Client: Which surface of the target, an archaeal ribbon-helix-helix CopG domain-containing protein, does my minibinder cover?

Target: MSERLSIVVPKDLNKEIEDLQKILKMDKSTLIRYLLSKSIEEIRIETAINEYRNEKVSFGKASEIAGVNLWRFIDICHQNNIPLKFSKDDAQVGIDFVEKFDFDEYETLMKKKLKNVD

Starting binder: DDELLDDAFDDLEDLIEEVKDELSDNELKFFTFNVYFFHKAVENGKVSPEKAYRFLDAMEIKLFKIVRKKQ

Predicted complex (target, then binder):
Amino acid sequence: MSERLSIVVPKDLNKEIEDLQKILKMDKSTLIRYLLSKSIEEIRIETAINEYRNEKVSFGKASEIAGVNLWRFIDICHQNNIPLKFSKDDAQVGIDFVEKFDFDEYETLMKKKLKNVD
Amino acid sequence: DDELLDDAFDDLEDLIEEVKDELSDNELKFFTFNVYFFHKAVENGKVSPEKAYRFLDAMEIKLFKIVRKKQ
């Protein structure tokens, strides 16, 4: 289902659109849809990063604002060198847990779980 | 073996995504950030596949225990 949008653009902006049409070899309607889609994605991600940095939202809420899952969002942040607020203490809890983990006990529990079809 | 390990990481990542609304903000950060950076370490050859499977199993157990206690 398509919907019609009607906007008035400044003359200088329309000239920039037409110049880009020539560079990309796109018709105006196709170029405008591409620009809108790309800009919306960029704005959502930028907004999410700023809200997370400024401590306005949790990391989970930030991924929702960005419109991507947790793993895509953390990858975007990491690849763009956005500081993640994950302390040494937070990391140490994970390390301690893995180092203390009893794999023999775990294996026994998982065999019981699979056998019982939970 | 590398294909099986990648699948195992994908499965845990999907599970975390599925239950994320049941986790506190700190719990979500713990799982998301530890799993993400450990996966990167495995991809970069810094961690043996054996340690990686042990890590995944430990994370799954911890996640399961947390989610069950909130029910």

Consultant: A largely hydrophobic one. Binder helix 1 meets the target's Leu70 and Trp71, helix 2 extends across its Phe59, Ile74, Leu84 and Phe86, and helix 3 covers its aromatics from Phe97 to Tyr106. All structures and binding effects here are computed and would need experiments to confirm them.

Client: My colleague thinks binder Phe33 to His weakens binding. Is that true?

Consultant: No, predicted binding is comparable, and the starting design stays. Phenylalanine touches the target's Phe59, Ile74, Leu84 and Phe86; the smaller, more polar histidine keeps only Phe86. The binder shifts and its Lys29 and Thr32 reach target Phe59, perhaps compensating.

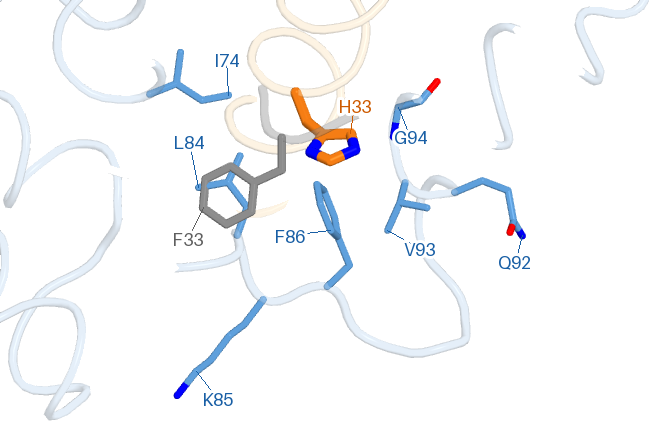
Phe33 to His near target Ile74, Leu84 and Phe86, with the old side chain gray, the new orange and target residues blue. Each close-up shows one of several predicted models, with close polar atoms joined by dashes; some don't hold up in repeat predictions, and the text doesn't count them.

Client: Would dropping Glu13 to Asp mean missing a better binder?

Consultant: No, predicted binding falls sharply. Glu13 rests against target Trp71 and shares a backbone hydrogen bond with it. With aspartate, the binder has no reliable placement. The charge is unchanged, so the shorter side chain or its weaker helix preference may be responsible.

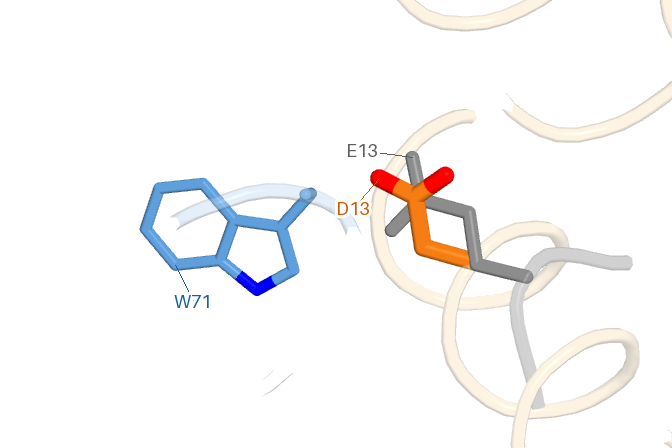
Glu13 to Asp beside target Trp71.

Client: What is expected from Glu13 to Asp, Ile16 to Leu and Glu17 to Gln together?

Consultant: Likely much weaker binding than the start. The original residues cover target Asn69, Leu70 and Trp71, whereas this design cannot be placed with confidence. Asp13 does that alone, so we learn little about its companions.

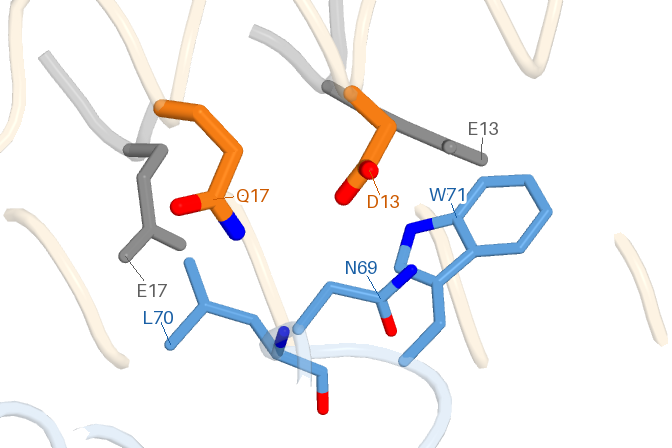
Glu17 to Gln and Glu13 to Asp near target Asn69, Leu70 and Trp71.

Client: Does Lys20 to Leu bind more poorly, as my colleague suspects?

Consultant: Yes, the prediction is worse. Lysine's long chain lies along target Leu70, which leucine only grazes. Reach may matter more here than hydrophobicity.

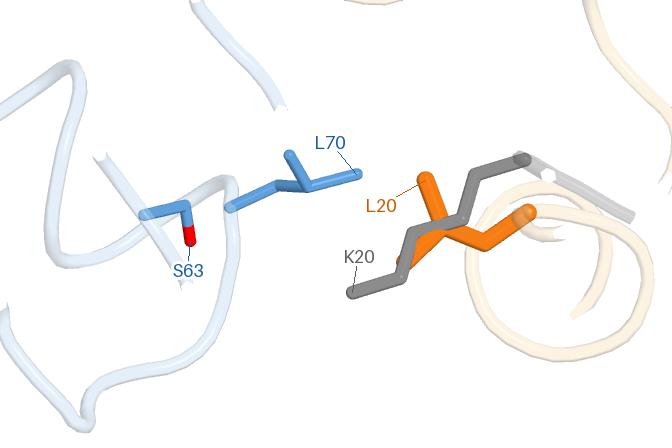
Lys20 to Leu near target Ser63 and Leu70.

Client: I'm tempted to skip Lys40 to Arg with Ile61 to Phe. Would I miss an improvement?

Consultant: No, expected binding is about the same, so we keep the start. Arg40 loses lysine's salt bridge to target Asp75. Phe61 retains the target's Phe101 and Tyr106 and adds its Glu105 and Leu109. The effects may cancel, or both may be small.

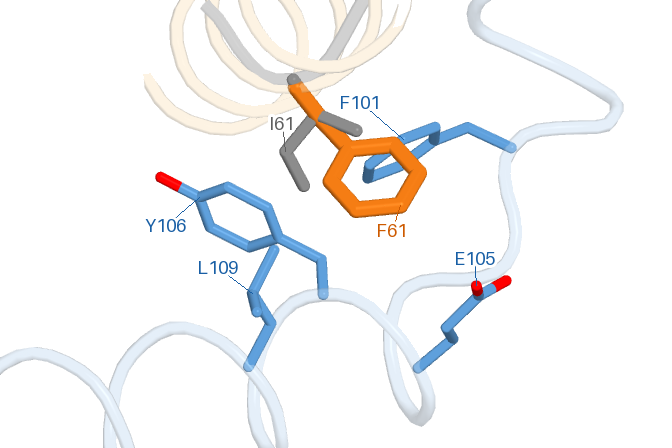
Ile61 to Phe among target Phe101, Glu105, Tyr106 and Leu109.

Client: Give me the outlook for Phe30 to Leu, Asn34 to Phe and Arg54 to Leu.

Consultant: Likely severely impaired. Position 30 moves from target Gly94 to Phe86, position 34 from target Phe86 to Gly94, Phe97 and Val98, and position 54 from target Phe103 to Tyr106 and Glu107. In this shifted arrangement, binder Phe33 leaves target Phe59 and Ile74, possibly adding to the cost.

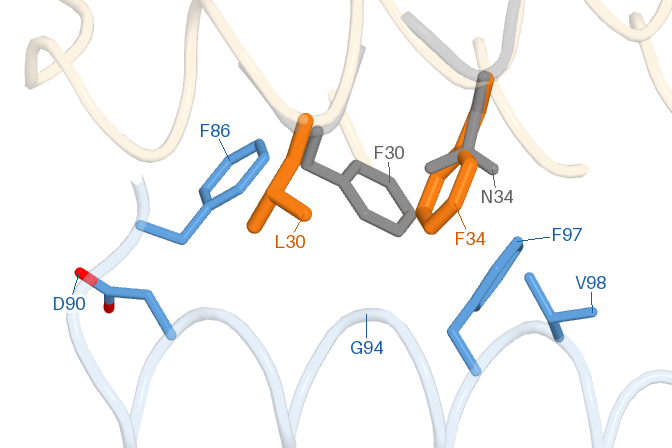
Asn34 to Phe and Phe30 to Leu near target Phe86, Gly94 and Phe97, with the old binder overlaid on the new pose.

Client: My colleague expects Tyr36 to Phe to weaken binding. Do you agree?

Consultant: No, it is predicted to bind more strongly and becomes the best design so far. The ring stays against target Ile74, Asp75 and His78, giving up its Trp71 contact and its hydrogen bond to Asp75. Binder Thr32 gains target Phe59 and binder Phe38 gains target Val98, but other contacts disappear, leaving the cause unclear.

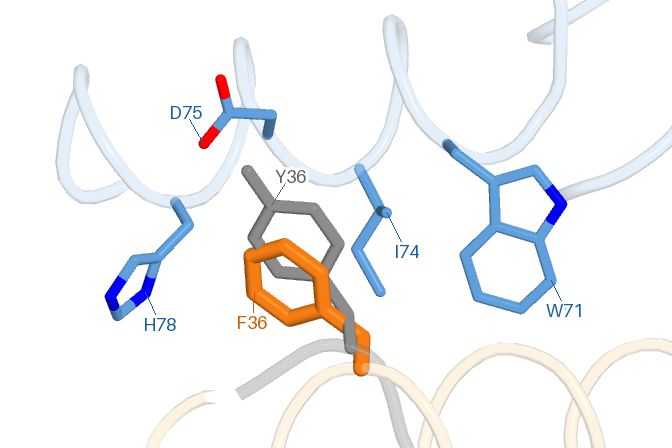
Tyr36 to Phe among target Trp71, Ile74, Asp75 and His78.

Client: Building on that, can I drop Phe38 to Leu, Lys40 to Tyr and Ala41 to Val without missing anything better?

Consultant: Yes, computed binding is far worse, with no dependable bound structure. Beforehand, Phe38 touches target Val98, Lys40 skims target Asp75 and His78, and Ala41 has no lasting contact. No single edit can be blamed.

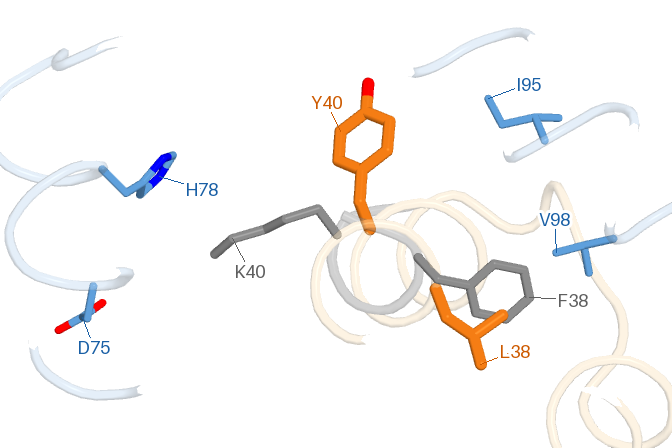
Phe38 to Leu and Lys40 to Tyr near target Asp75, His78 and Val98.

Client: What should I expect from Lys20 to Gln, Lys29 to Arg and Met59 to Phe?

Consultant: Likely weaker binding than the best design so far. Gln20 keeps target Leu70, Arg29 turns a faint contact into a hydrogen bond to target Lys85's backbone, and Phe59 reaches target Gly94, Phe97 and Val98 where methionine holds nothing steadily. However, binder Thr32 and Phe38 lose hydrophobic contacts, which may outweigh those additions.

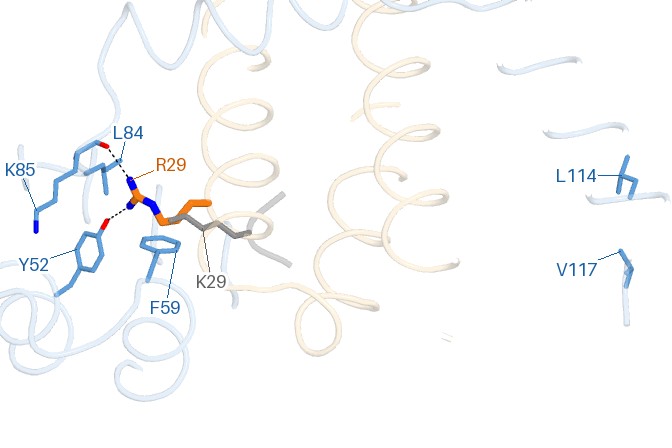
Lys29 to Arg near target Tyr52, Leu84 and Lys85.

Client: Is my colleague justified in doubting Ile16 to Phe, Phe36 to Asn and Lys46 to Met?

Consultant: Yes, predicted binding is far poorer and the binder's placement uncertain. Ile16 normally meets target Trp71, and Phe36 covers target Ile74, Asp75 and His78, while Lys46, in a loop, has no steady partner. Crowding at 16 or losing the ring at 36 could explain it.

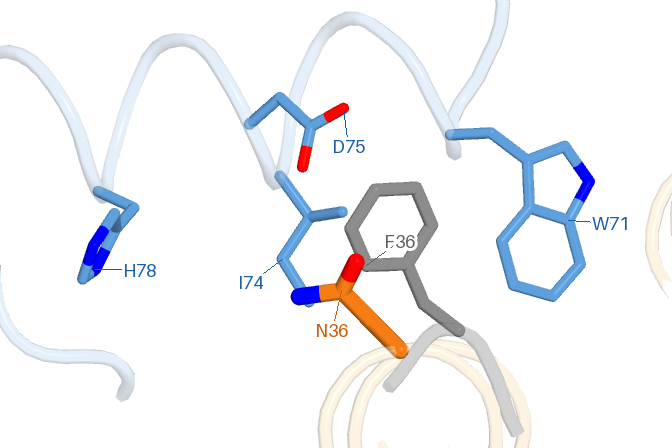
Phe36 to Asn near target Trp71, Ile74, Asp75 and His78.

Client: Would omitting Phe37 to Tyr with Asp57 to Ile cost me a better binder?

Consultant: Yes, keep both: modelled binding improves, making this the best design so far. The binder shifts, with Tyr37 retaining target His78, Leu84 and Phe86 and adding a hydrogen bond to His78. Ile57 reaches target Phe103, Met110 and Lys113, where aspartate has no stable contact. A nonpolar side chain plausibly suits that patch, though either edit could drive the gain.

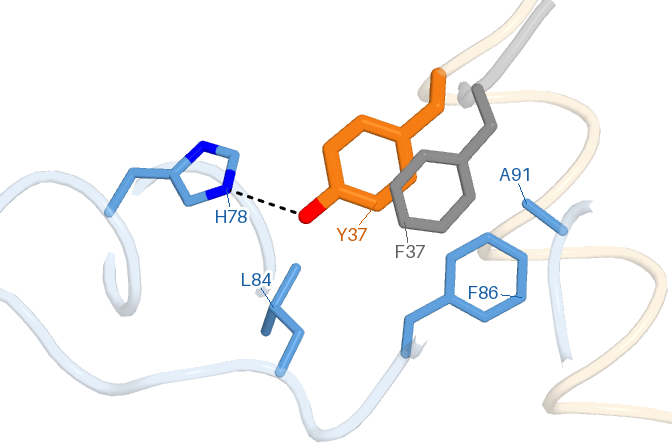
Phe37 to Tyr beside target His78, Leu84 and Phe86.

Client: Report the expected outcome of Glu13 to Gln, Lys29 to Asp and Ile61 to Ala.

Consultant: Likely improved, so all three carry forward. Gln13 preserves glutamate's interactions with target Trp71, and Ala61 still meets target Phe101 and Tyr106. Asp29 surrenders a hydrogen bond to target Lys85 and a salt bridge to target Asp90, and merely brushes its Phe59. Elsewhere, binder Lys40 regains its bridge to target Asp75, while binder Tyr37 loses its hydrogen bond. The individual contributions cannot be separated.

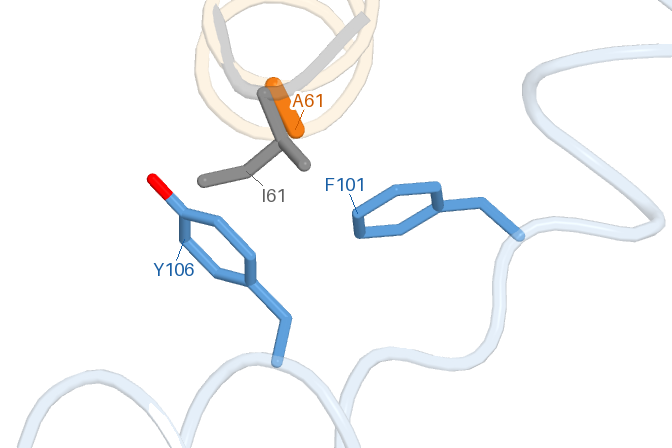
Ile61 to Ala beside target Phe101 and Tyr106.

Client: My colleague thinks Asp25 to Thr with Lys62 to Phe binds more poorly. Your opinion?

Consultant: The prediction agrees, by a wide margin. Asp25 hydrogen-bonds to target Ser58, which threonine hardly reaches, while Phe62 simply keeps lysine's contact with target Phe97. The lost hydrogen bond is a plausible cause, but binder Lys40's salt bridge also goes, and neither edit appears alone.

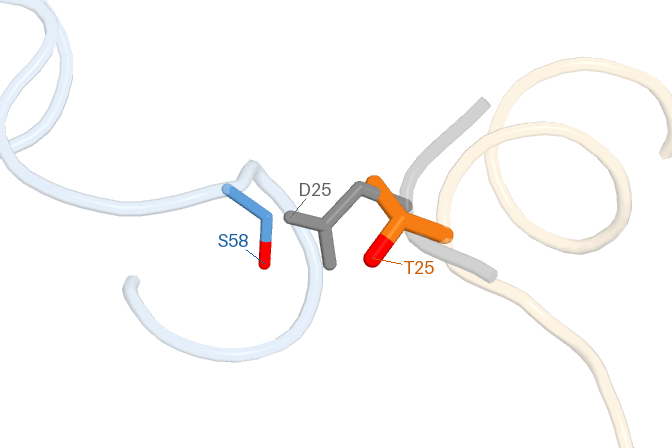
Asp25 to Thr beside target Ser58.

Client: If I leave out the reversal, Phe36 to Tyr, do I miss a gain?

Consultant: No, expected binding is similar, so Phe36 stays. Tyrosine recovers target Trp71 and the hydrogen bond to target Asp75, while binder Lys40 loses its bridge to that aspartate. Phenylalanine's earlier advantage seems to depend on the surrounding sequence.

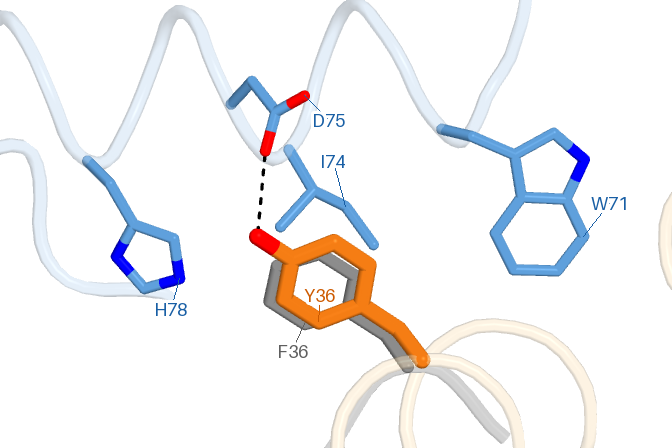
Phe36 to Tyr among target Trp71, Ile74, Asp75 and His78.

Client: What is the forecast for Glu17 to Gln with Pro49 to Glu?

Consultant: Likely comparable, and neither is adopted. Like glutamate, Gln17 lies against target Asn69 and Leu70 and hydrogen-bonds to Leu70's backbone, suggesting the charge is dispensable. Neither residue at 49 engages the target consistently.

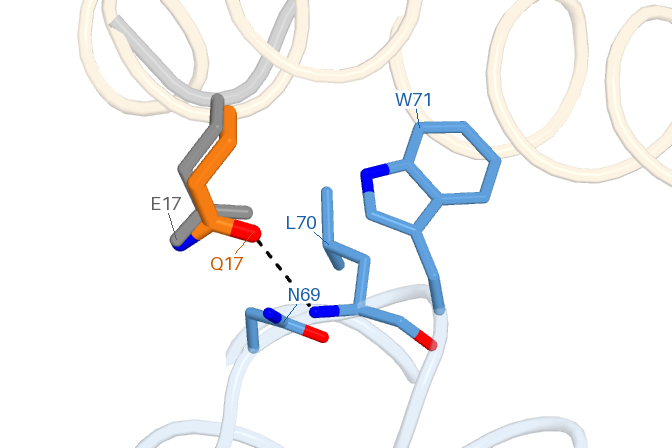
Glu17 to Gln near target Asn69, Leu70 and Trp71.

Client: Is Lys20 to Trp weaker than the best design so far, as my colleague believes?

Consultant: Yes, far weaker by prediction. Tryptophan keeps target Leu70 and adds its Gly60 and Glu64, but binder Glu17 loses its hydrogen bond to Leu70's backbone. The bulky ring may unsettle its neighbours.

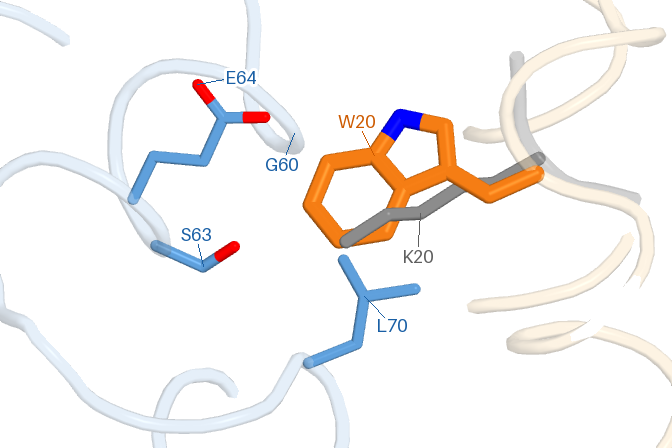
Lys20 to Trp near target Gly60, Glu64 and Leu70.

Client: Which design is best overall?

Consultant: The one combining Glu13 to Gln, Lys29 to Asp, Tyr36 to Phe, Phe37 to Tyr, Asp57 to Ile and Ile61 to Ala. It is predicted to bind far better than the start, with a confidently modelled interface.

Its sequence: DDELLDDAFDDLQDLIEEVKDELSDNELDFFTFNVFYFHKAVENGKVSPEKAYRFLIAMEAKLFKIVRKKQ

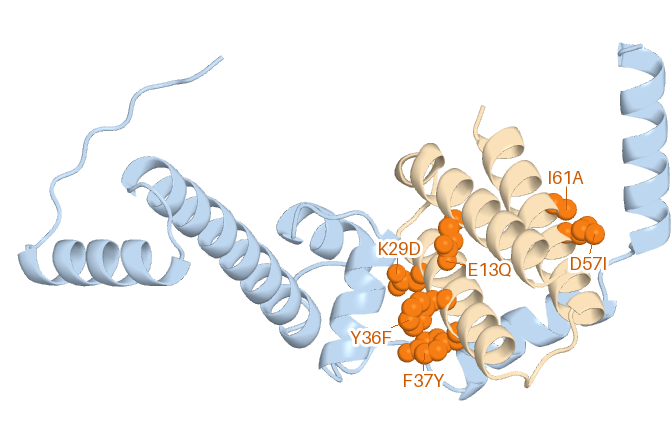
The whole final complex, with the target pale blue, the binder pale orange and side chains that differ from the start as orange spheres.

Client: What does this target want from a binder?

Consultant: The predictions favor a hydrophobic centre with well-placed polar contacts. On binder helix 2, that means rings at 33, 36 and 37 over the target's Phe59, Ile74, His78, Leu84 and Phe86, with binder Asp25 bonded to target Ser58. On helix 3, nonpolar Ile57 and Ala58 suit the target's aromatic patch, and alanine suffices at 61.

Around target Leu70 and Trp71, they favor glutamine or glutamate at binder positions 13 and 17, with Ile16 and a long, slender lysine at 20 retained. They disfavor aspartate at 13 and leucine or tryptophan at 20. Combined edits also suggest caution with asparagine at 36, threonine at 25 and changes around 30, 34 and 38. Extra bulk can add contacts while predicted binding gets worse.